# Reading a binder helix by helix against a molybdopterin-guanine dinucleotide biosynthesis protein

What would you set against an exposed methionine with acidic neighbours? That methionine is the landmark of this site, on molybdopterin-guanine dinucleotide biosynthesis protein B from the TACK group. The structures and the binding outcomes here are all computed, not measured, and may be mistaken.

Target: MLLAYASYRVKPTKIIAVVGSKKSGKTTIVELIVKHLSSLGLKVGTLKHIHHPDFTADREGTDTWRHRSAGAIVSSYISAREAGSFTSLKREPEALEEALSLVKVDGLDVLVIEGFHRLVSSRADVGKVVAFKDIKDLEERLPGTVGPIIALCTFNKKVDRERLPQNLTSVVLMDEVEVLLKRLEDFVKSP

Starting binder, a 65-residue minibinder: MSEEERRRERKRRAIKKFLEIALGLWKNGELEEFLENVTNVVEALDTPEEAEEFLEELKRLIEES

In silico complex, binder last:
Amino acid sequence: MLLAYASYRVKPTKIIAVVGSKKSGKTTIVELIVKHLSSLGLKVGTLKHIHHPDFTADREGTDTWRHRSAGAIVSSYISAREAGSFTSLKREPEALEEALSLVKVDGLDVLVIEGFHRLVSSRADVGKVVAFKDIKDLEERLPGTVGPIIALCTFNKKVDRERLPQNLTSVVLMDEVEVLLKRLEDFVKSP
Amino acid sequence: MSEEERRRERKRRAIKKFLEIALGLWKNGELEEFLENVTNVVEALDTPEEAEEFLEELKRLIEES
């Protein structure tokens, strides 16, 4: 019994990626996933791909910002309630493993990625949730996306369901959100 | 419970879930995403009864926040 427990403690982090165009609802779907899986007691982390070339979460003029402006490649902080780091990059990651090496994922049951379609679409070890606004949007996003596909998700209740891929699960979120939640649970529980 | 009653209850739960997310976006200053979320919820309202439930839930969440 104790040896069986020890072997079960080392379980790989499950990765779910929410991909889709701007305004397809990706961030909302990520928040829904995080709230649901966290409510089940899972340790959940997130990673968001931000396209804006001038983006920084580090506030100009703060000590961490000043450290990197002076030449540090990493500036870290620890406070009473959180720890964090800002790492300077010369280029975006070119593979999922590289992206994961830049973020803290130790101890997570699930990592939910918002975006990074290029890095995740062909990966069999990443469960994809594909957000779309309409059939045209889906037709632009779905090619090149390889299973496992957890669901195709839309807020658009007027979507023509006959035009959706019949071999995949499609979810109109305002009517069928529990279908998505069940499939997320099944994915997370899979070996 | 009838299938129609099940459908109404599922929609009521979805309205609550997505409205809670929308209010969180507002608190975080994510105005564009807040508006998109509220639009998605409002566009899912099919009947005056659903509109009344939406308004009651919004009021309740604001009062509890």
């Amino acid at each position: 019994m104790l040896l069986a427990y020890a072997s079960y403690r080392v379980k790989p982090t499950k990765i779910i990626a929410v991909v889709g165009s701007k305004k397809s609802g990706k961030t909302t779907i990520v928040e829904l996933i995080v709230k649901h899986l966290s409510s089940l007691g899972l340790k959940v982390g997130t990673l968001k791909h931000i396209h804006h070339p001038d983006f920084t979460a580090d506030r100009e003029g703060t000590d961490t910002w000043r450290h990197r402006s002076a030449g540090a490649i990493v500036s870290s902080y620890i406070s009473a309630r959180e720890a964090g780091s800002f790492t300077s990059l010369k280029r975006e990651p070119e593979a999922l493993e590289e992206a994961l090496s830049l973020v803290k994922v130790d101890g997570l049951d699930v990592l939910v990625i918002e975006g990074f379609h290029r890095l995740v679409s062909s990966r069999a070890d990443v469960g994809k949730v594909v957000a779309f606004k309409d059939i045209k949007d889906l037709e632009e996003r779905l090619p090149g996306t390889v299973g496992p596909i957890i669901a195709l998700c839309t807020f658009n209740k007027k979507v023509d369901r006959e035009r959706l891929p019949q071999n995949l699960t499609s979810v109109v979120l305002m009517d069928e959100v529990e279908v998505l939640l069940k499939r997320l649970e099944d994915f997370v529980k899979s070996p | 419970m009838s299938e129609e009653e099940r459908r109404r209850e599922r929609k009521r739960r979805a309205i609550k879930k997505f409205l809670e997310i929308a209010l969180g976006l507002w608190k975080n200053g994510e105005l564009e995403e807040f508006l998109e979320n509220v639009t998605n919820v409002v566009e899912a309202l099919d009947t005056p009864e659903e509109a009344e439930e939406f308004l009651e839930e919004l009021k309740r969440l604001i009062e509890e926040s």

The methionine is the target's Met174, beside Asp175 and near Glu178. In the starting model, Ala14 and Phe18 on the binder's helix 1 and Val41 and Ala44 on helix 2 pack against it. Phe18 also reaches the target's Thr28, Leu32, Phe155, Leu173 and Val177. At the edges, the binder's Arg13 pairs with Glu178 and its Asp46 with Lys157. This design is the first incumbent.

## 1. Positions 14 and 33

Do alanine 14 to isoleucine and glutamate 33 to lysine, made together, weaken binding? Yes, the prediction is weaker binding, and the incumbent stays.

On helix 1, Ala14 packs on the target's Met174. On helix 2, Glu33 hydrogen-bonds to Thr27. The variant has no reliable modelled pose, so its new contacts can't be read. Isoleucine is bulkier than alanine and may crowd the methionine, but the two swaps aren't separated.

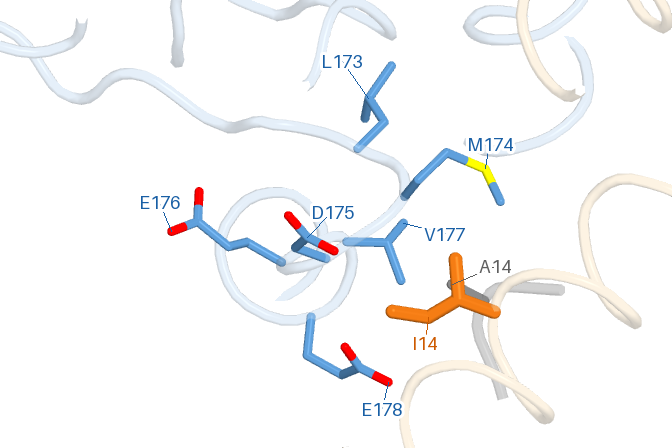
Alanine 14 to isoleucine, old side chain gray and new one orange, with target residues including Met174 and Glu178 in blue. Throughout, dashed lines are the polar contacts of just the one model drawn; the description keeps to bonds found in a majority of the models.

## 2. Position 37

Does asparagine 37 to threonine favour binding or disfavour it? It favours it, by a large predicted margin, and the variant becomes the incumbent.

Asn37, on helix 2, hydrogen-bonds to the target's Thr28 and packs on it. Threonine does both as well. Elsewhere, the backbone of Leu45 gains a hydrogen bond to Lys157, while Glu33 loses its bond to Thr27. Threonine is small and still polar, which suits a threonine partner, but these contacts don't explain so large a gain.

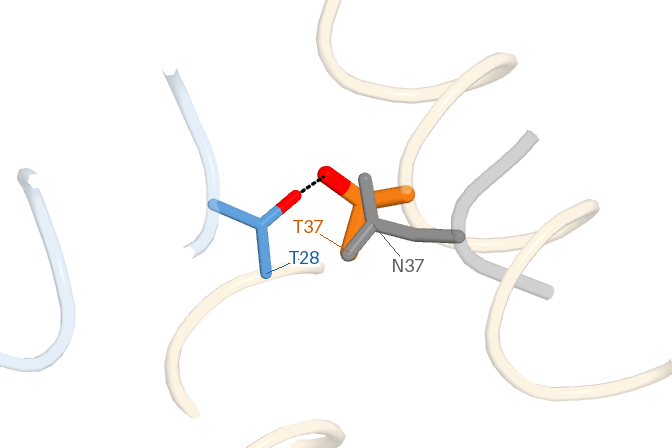
Asparagine 37 to threonine, beside the target's Thr28.

## 3. Positions 14, 21, 25 and 41

What happens to binding in the variant with alanine 14 to aspartate, isoleucine 21 to alanine, leucine 25 to methionine and valine 41 to aspartate? It likely goes down, and far down. The incumbent stays.

Ala14 and Val41 both pack on Met174, from helices 1 and 2. Farther along helix 1, Ile21 packs on Thr28, Glu31 and Leu32, and Leu25 on Glu31. The variant's own contacts can't be read with confidence. Two new negative charges facing a greasy methionine near Asp175 are a plausible cause, though no single swap can be blamed.

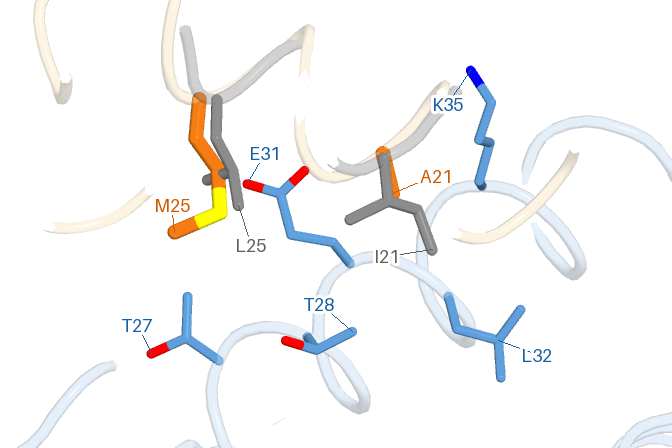
Isoleucine 21 to alanine and leucine 25 to methionine, laid onto the earlier design's pose, with target residues including Glu31 and Leu32.

## 4. Positions 21 and 46

With respect to the target, does the variant with isoleucine 21 to lysine and aspartate 46 to proline bind more tightly than the incumbent? No; binding is predicted to be much weaker, and the incumbent stays.

Ile21 rests on Thr28, Glu31 and Leu32, while Asp46, in the loop after helix 2, forms a salt bridge with Lys157. The model offers no dependable pose for the replacements. Proline has no charge to offer Lys157, and lysine puts a charge where a greasy side chain had packed; either could contribute.

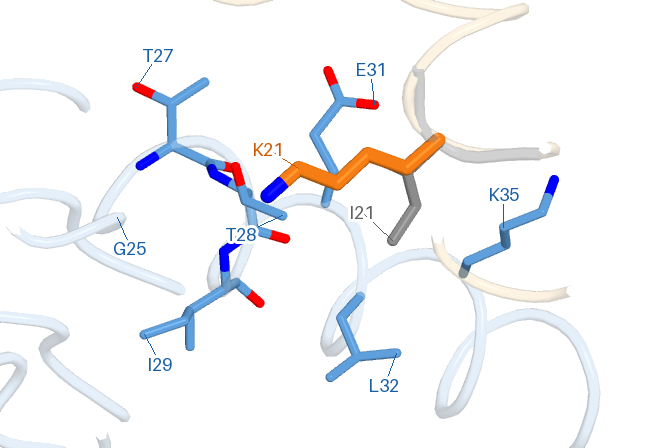
Isoleucine 21 to lysine, laid onto the earlier design's pose, with target residues including Glu31, Leu32 and Lys35.

## 5. Positions 17, 18, 33 and 40

Do lysine 17 to phenylalanine, phenylalanine 18 to leucine, glutamate 33 to serine and asparagine 40 to leucine weaken binding? Yes, greatly, by the prediction. The incumbent stays.

Phe18 holds the broadest set of contacts, from Thr28 and Leu32 to Phe155, Leu173, Met174 and Val177. Lys17 packs on Leu32 and Leu181, Asn40 on Phe155, and Glu33 on Thr27, with a salt bridge to Lys48. What replaces all this is uncertain. Leucine is smaller than phenylalanine and may fill that pocket poorly, but four swaps came together.

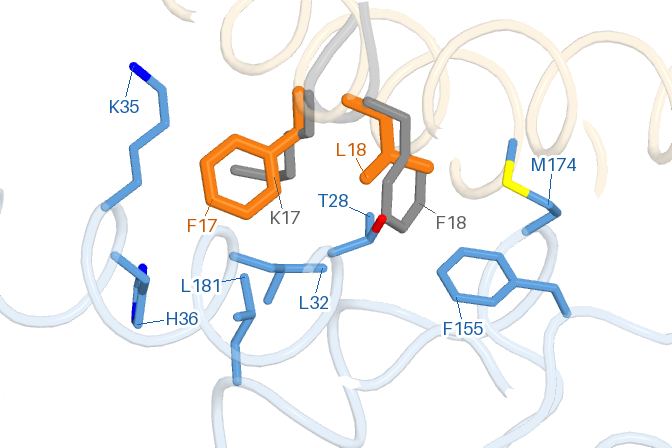
Phenylalanine 18 to leucine and lysine 17 to phenylalanine, with target residues including Leu32, Phe155 and Met174.

## 6. Positions 25, 40, 44 and 45

Do leucine 25 to phenylalanine, asparagine 40 to glycine, alanine 44 to glycine and leucine 45 to valine favour binding or disfavour it? They favour it, the prediction says, and this variant is the new incumbent.

On helix 1, Leu25 packs on Glu31 alone; Phe25 also covers Thr27 and Thr28. The helix 2 glycines keep only faint contact with Phe155 and Met174, and Val45 loses the backbone bond to Lys157. Meanwhile the binder's Lys11 now packs on Met174 and pairs with Asp175. The larger aromatic surface is a likely help, but the four swaps share the credit.

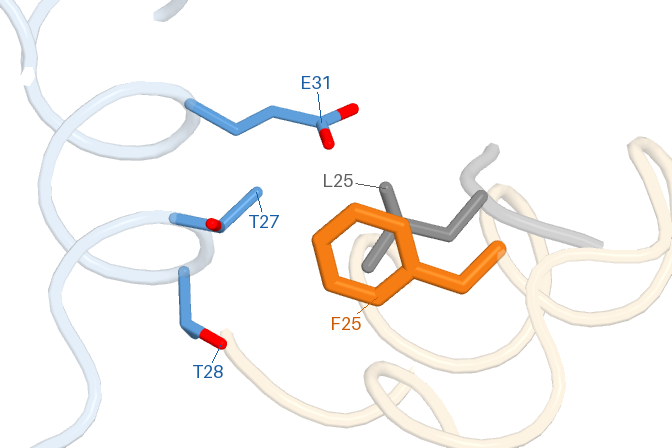
Leucine 25 to phenylalanine, with the target's Thr27, Thr28 and Glu31.

## 7. Positions 21, 36, 40 and 46

What happens to binding in the variant with isoleucine 21 to glutamine, glutamate 36 to glutamine, glycine 40 to isoleucine and aspartate 46 to glutamine? It likely drops sharply, so the incumbent stays.

Ile21 packs on Glu31, Leu32 and Lys35. Glu36, on helix 2, hydrogen-bonds to the backbone of Lys23, and Asp46 pairs with Lys157. No trustworthy pose shows what follows. Glutamine is neutral, so two acids that sit by target lysines lose their charge, which may matter.

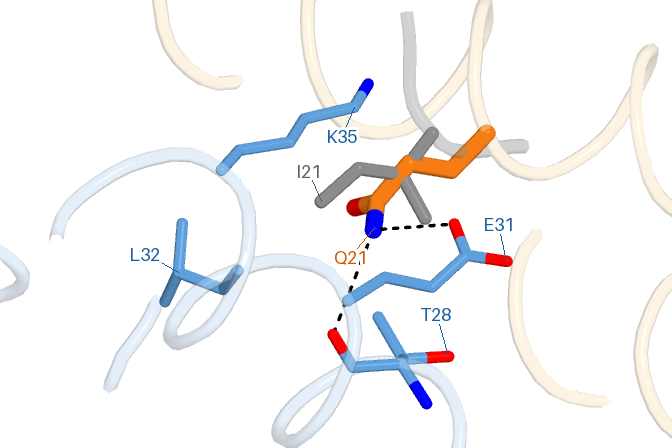
Isoleucine 21 to glutamine, with the target's Thr28, Glu31, Leu32 and Lys35.

## 8. Positions 4, 11, 24 and 46

With respect to the target, does the variant with glutamate 4 to lysine, lysine 11 to glutamine, glycine 24 to aspartate and aspartate 46 to threonine bind more tightly than the incumbent? No; binding is predicted to be weaker, and the incumbent stays.

Residue 4 has no steady contact before or after. Lys11 gives up its salt bridge with Asp175, and Asp46 its own with Lys157; their replacements only graze the target. Asp24 gains a salt bridge with Lys35 but sits near the like-charged Glu31. Losing two charge pairs may outweigh gaining one.

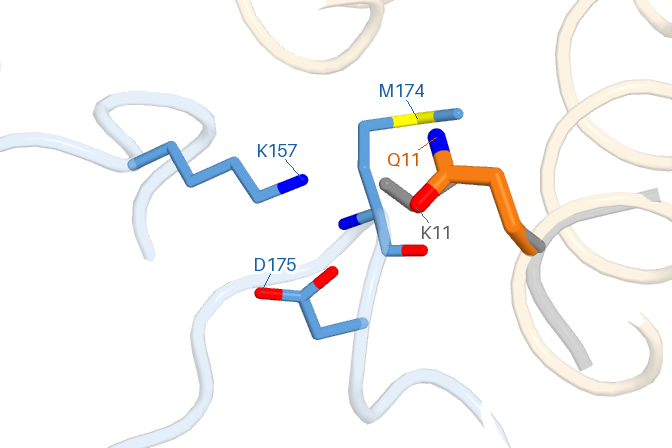
Lysine 11 to glutamine, with the target's Lys157, Met174 and Asp175.

## 9. Positions 21 and 41

Do isoleucine 21 to methionine and valine 41 to alanine weaken binding? Yes, and the predicted loss is large. The incumbent stays.

Both swaps keep the side chains greasy. Ile21 packs on Glu31, Leu32 and Lys35, and Val41 on Met174, but the variant's contacts can't be placed. Alanine covers less of the methionine than valine does, which may be part of the loss.

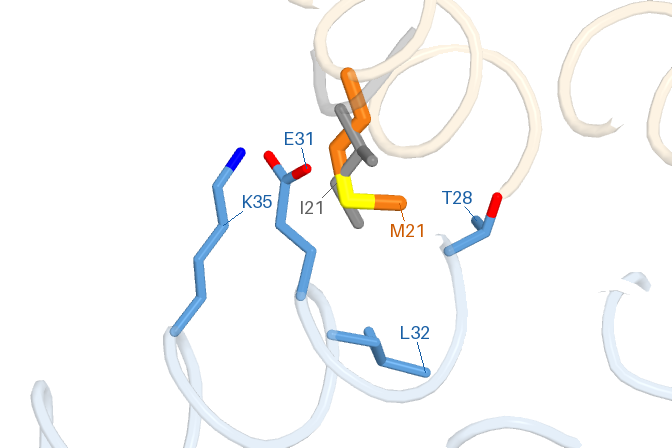
Isoleucine 21 to methionine, with the target's Thr28, Glu31, Leu32 and Lys35.

## 10. Position 21

Does isoleucine 21 to valine, on its own, favour binding or disfavour it? Neither, as far as the prediction can tell, and the incumbent stays.

Val21 still packs on Glu31 and Leu32, touching Thr28 where isoleucine touched Lys35. Lys17 also picks up Leu181. Valine is branched and greasy like isoleucine, only slightly smaller, which probably explains why so little changes.

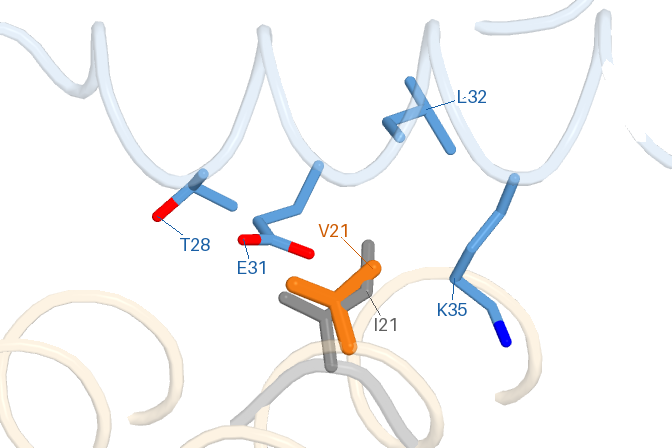
Isoleucine 21 to valine, with the target's Thr28, Glu31, Leu32 and Lys35.

## 11. Positions 11, 40, 43 and 46

What happens to binding in the variant with lysine 11 to threonine, glycine 40 to isoleucine, glutamate 43 to tryptophan and aspartate 46 to glutamate? It likely falls a long way, and the incumbent stays.

Thr11 keeps a hydrogen bond to Asp175 but not the salt bridge or the packing on Met174. Ile40 gains packing on Phe155, yet Trp43 finds no steady partner, and Glu46 touches Lys157 without a salt bridge. Contacts from Phe25 to Thr28, Glu33 to Thr27 and Glu36 to Lys23 also vanish. Perhaps the bulkier side chains on helix 2 shift the fit.

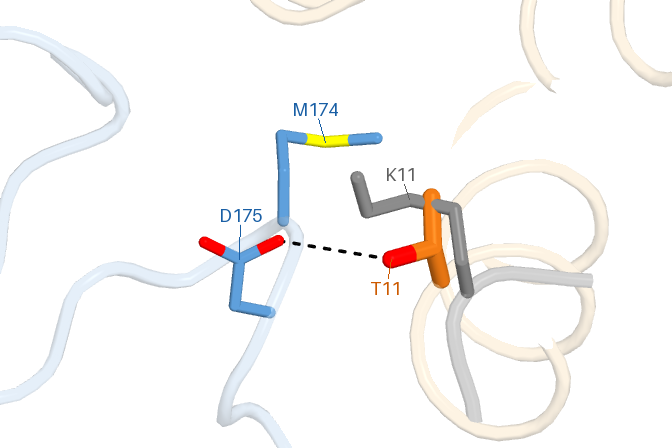
Lysine 11 to threonine, with the target's Met174 and Asp175.

## 12. Positions 18, 21, 25 and 46

With respect to the target, does the variant with phenylalanine 18 to aspartate, isoleucine 21 to serine, phenylalanine 25 to tyrosine and aspartate 46 to glutamate bind more tightly than the incumbent? No; binding is predicted to be far weaker, and the incumbent stays.

Phe18, Ile21 and Phe25 form the greasy face of helix 1, running from Met174 to Thr27. The new pose is too uncertain to read. A charged aspartate in place of Phe18, among Leu32, Phe155 and Leu173, is a likely culprit, though not an isolated one.

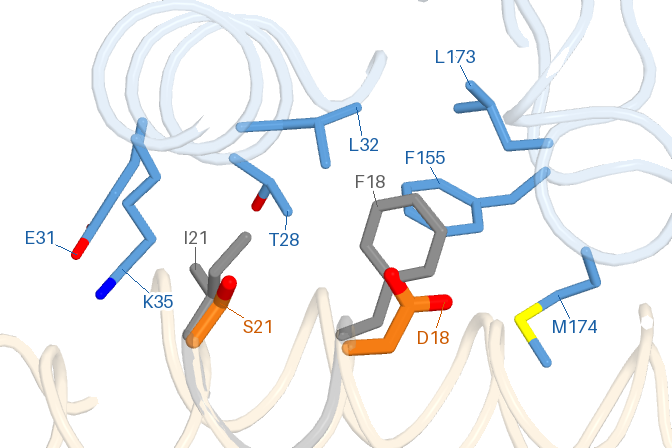
Phenylalanine 18 to aspartate and isoleucine 21 to serine, laid onto the earlier design's pose, with target residues including Leu32, Phe155 and Met174.

## 13. Positions 15 and 59

Do isoleucine 15 to alanine and lysine 59 to alanine weaken binding? No, the prediction is that they strengthen it, and this variant becomes the incumbent.

Ile15, on helix 1, packs on Met174; Ala15 hardly reaches it. Residue 59, on helix 3, has no steady contact either way. The backbone of Val45 gains a hydrogen bond to Lys157, while Asp46 keeps its salt bridge there but loses some packing. These contacts don't clearly explain the gain, and the swaps aren't separated.

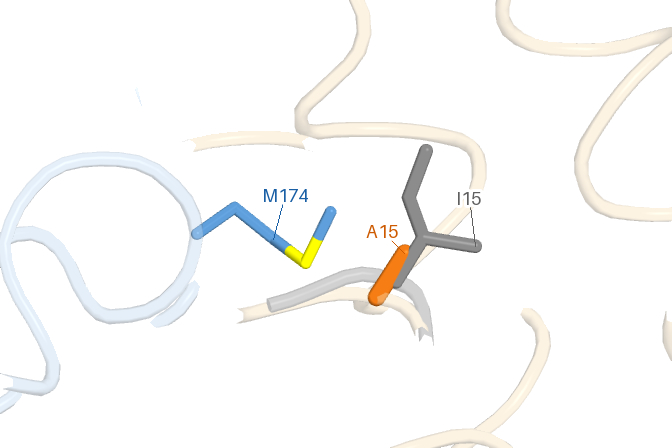
Isoleucine 15 to alanine, beside the target's Met174.

## 14. Positions 10 and 46

Do arginine 10 to phenylalanine and aspartate 46 to asparagine favour binding or disfavour it? They disfavour it, strongly, by the prediction. The incumbent stays.

Arg10, on helix 1, only skims Met174 and Asp175, and Phe10 only skims Asp175. Asn46 gives up the salt bridge with Lys157 for a faint touch, and Lys11 stops packing on Met174. The lost charge pair is a reasonable suspect.

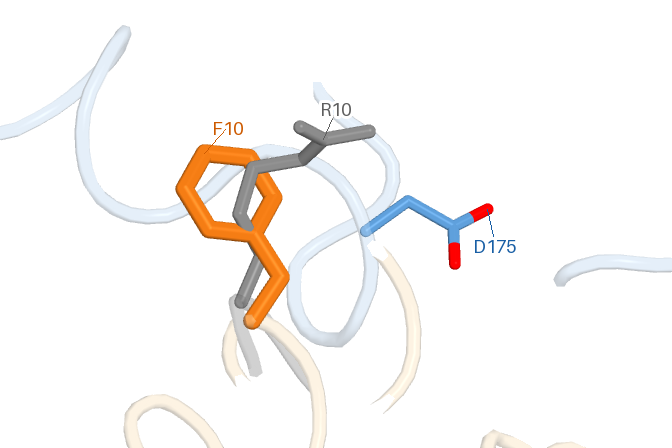
Arginine 10 to phenylalanine, beside the target's Asp175.

## 15. Positions 13, 14, 25 and 46

What happens to binding in the variant with arginine 13 to lysine, alanine 14 to valine, phenylalanine 25 to asparagine and aspartate 46 to tryptophan? It likely goes down steeply, and the incumbent stays.

Arg13 pairs with Glu178, Ala14 packs on Met174, Phe25 covers Thr27, Thr28 and Glu31, and Asp46 pairs with Lys157. The variant's contacts remain unresolved. Lysine keeps the positive charge at 13, so the loss of Phe25's aromatic surface or Asp46's charge seems the likelier cause.

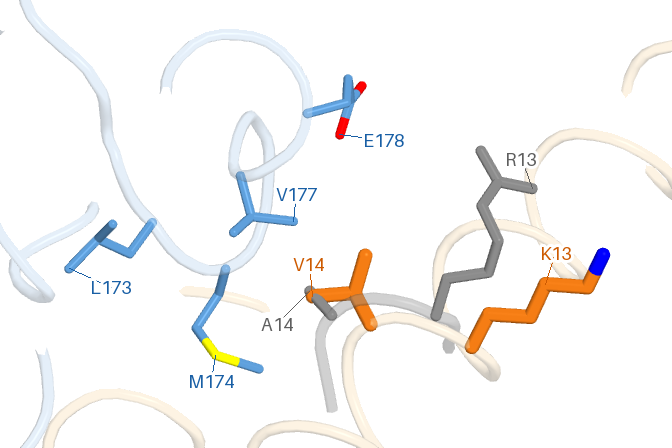
Alanine 14 to valine and arginine 13 to lysine, with the target's Leu173, Met174, Val177 and Glu178.

## 16. Positions 18 and 21

With respect to the target, does the variant with phenylalanine 18 to leucine and isoleucine 21 to arginine bind more tightly than the incumbent? No; binding is predicted to be much weaker, and the incumbent stays.

Phe18 and Ile21 are neighbours on the greasy face of helix 1, and both contact Leu32. No firm pose emerges for their replacements. A smaller side chain at 18 and a charged one at 21 probably both suit this surface less well.

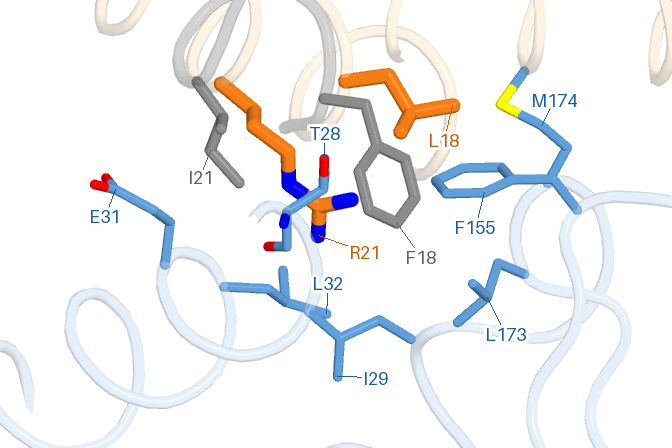
Phenylalanine 18 to leucine and isoleucine 21 to arginine, laid onto the earlier design's pose, with target residues including Leu32, Phe155 and Met174.

## What this target wants from a binder

The overall best is the variant with alanine at 15 and 59, which also carries the earlier swaps at 37, 25, 40, 44 and 45. It is predicted to bind far better than the starting design.

Final design: MSEEERRRERKRRAAKKFLEIALGFWKNGELEEFLETVTGVVEGVDTPEEAEEFLEELARLIEES

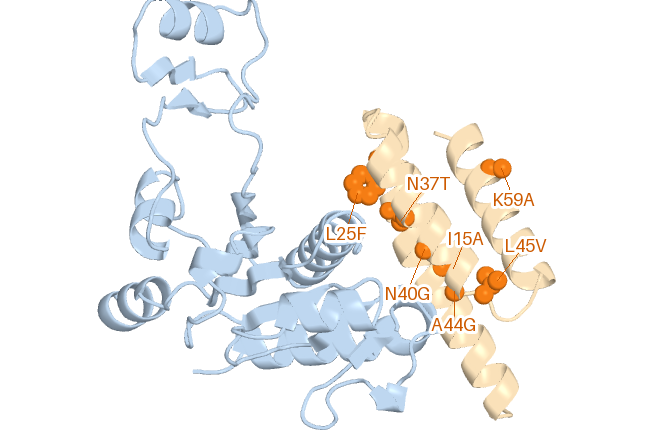
The whole final complex, target pale blue and binder pale orange, with the side chains that differ from the start as orange spheres.

So what do the predictions favor? A greasy helix 1, first of all. Keep phenylalanine at 18, where leucine and aspartate appear only in losing variants. Keep a branched, greasy side chain at 21: valine matches isoleucine when tested alone, while alanine, serine, methionine, glutamine, lysine and arginine all sit in variants that lose badly. Phenylalanine at 25 looks useful against Thr27, Thr28 and Glu31.

Around Met174, the predictions favor alanine at 14 and valine at 41. At 37, threonine beside Thr28 is the clearest single gain.

At the rim, match charges: Lys11 with Asp175, Arg13 with Glu178, Asp46 with Lys157. Every replacement tried at 46, even glutamate, falls in a losing variant, though never alone. On helix 2, glycine at 40 belongs to a winning set, and isoleucine there only to losing ones. Avoid charge in the greasy centre, and treat any lesson drawn from combined swaps as provisional.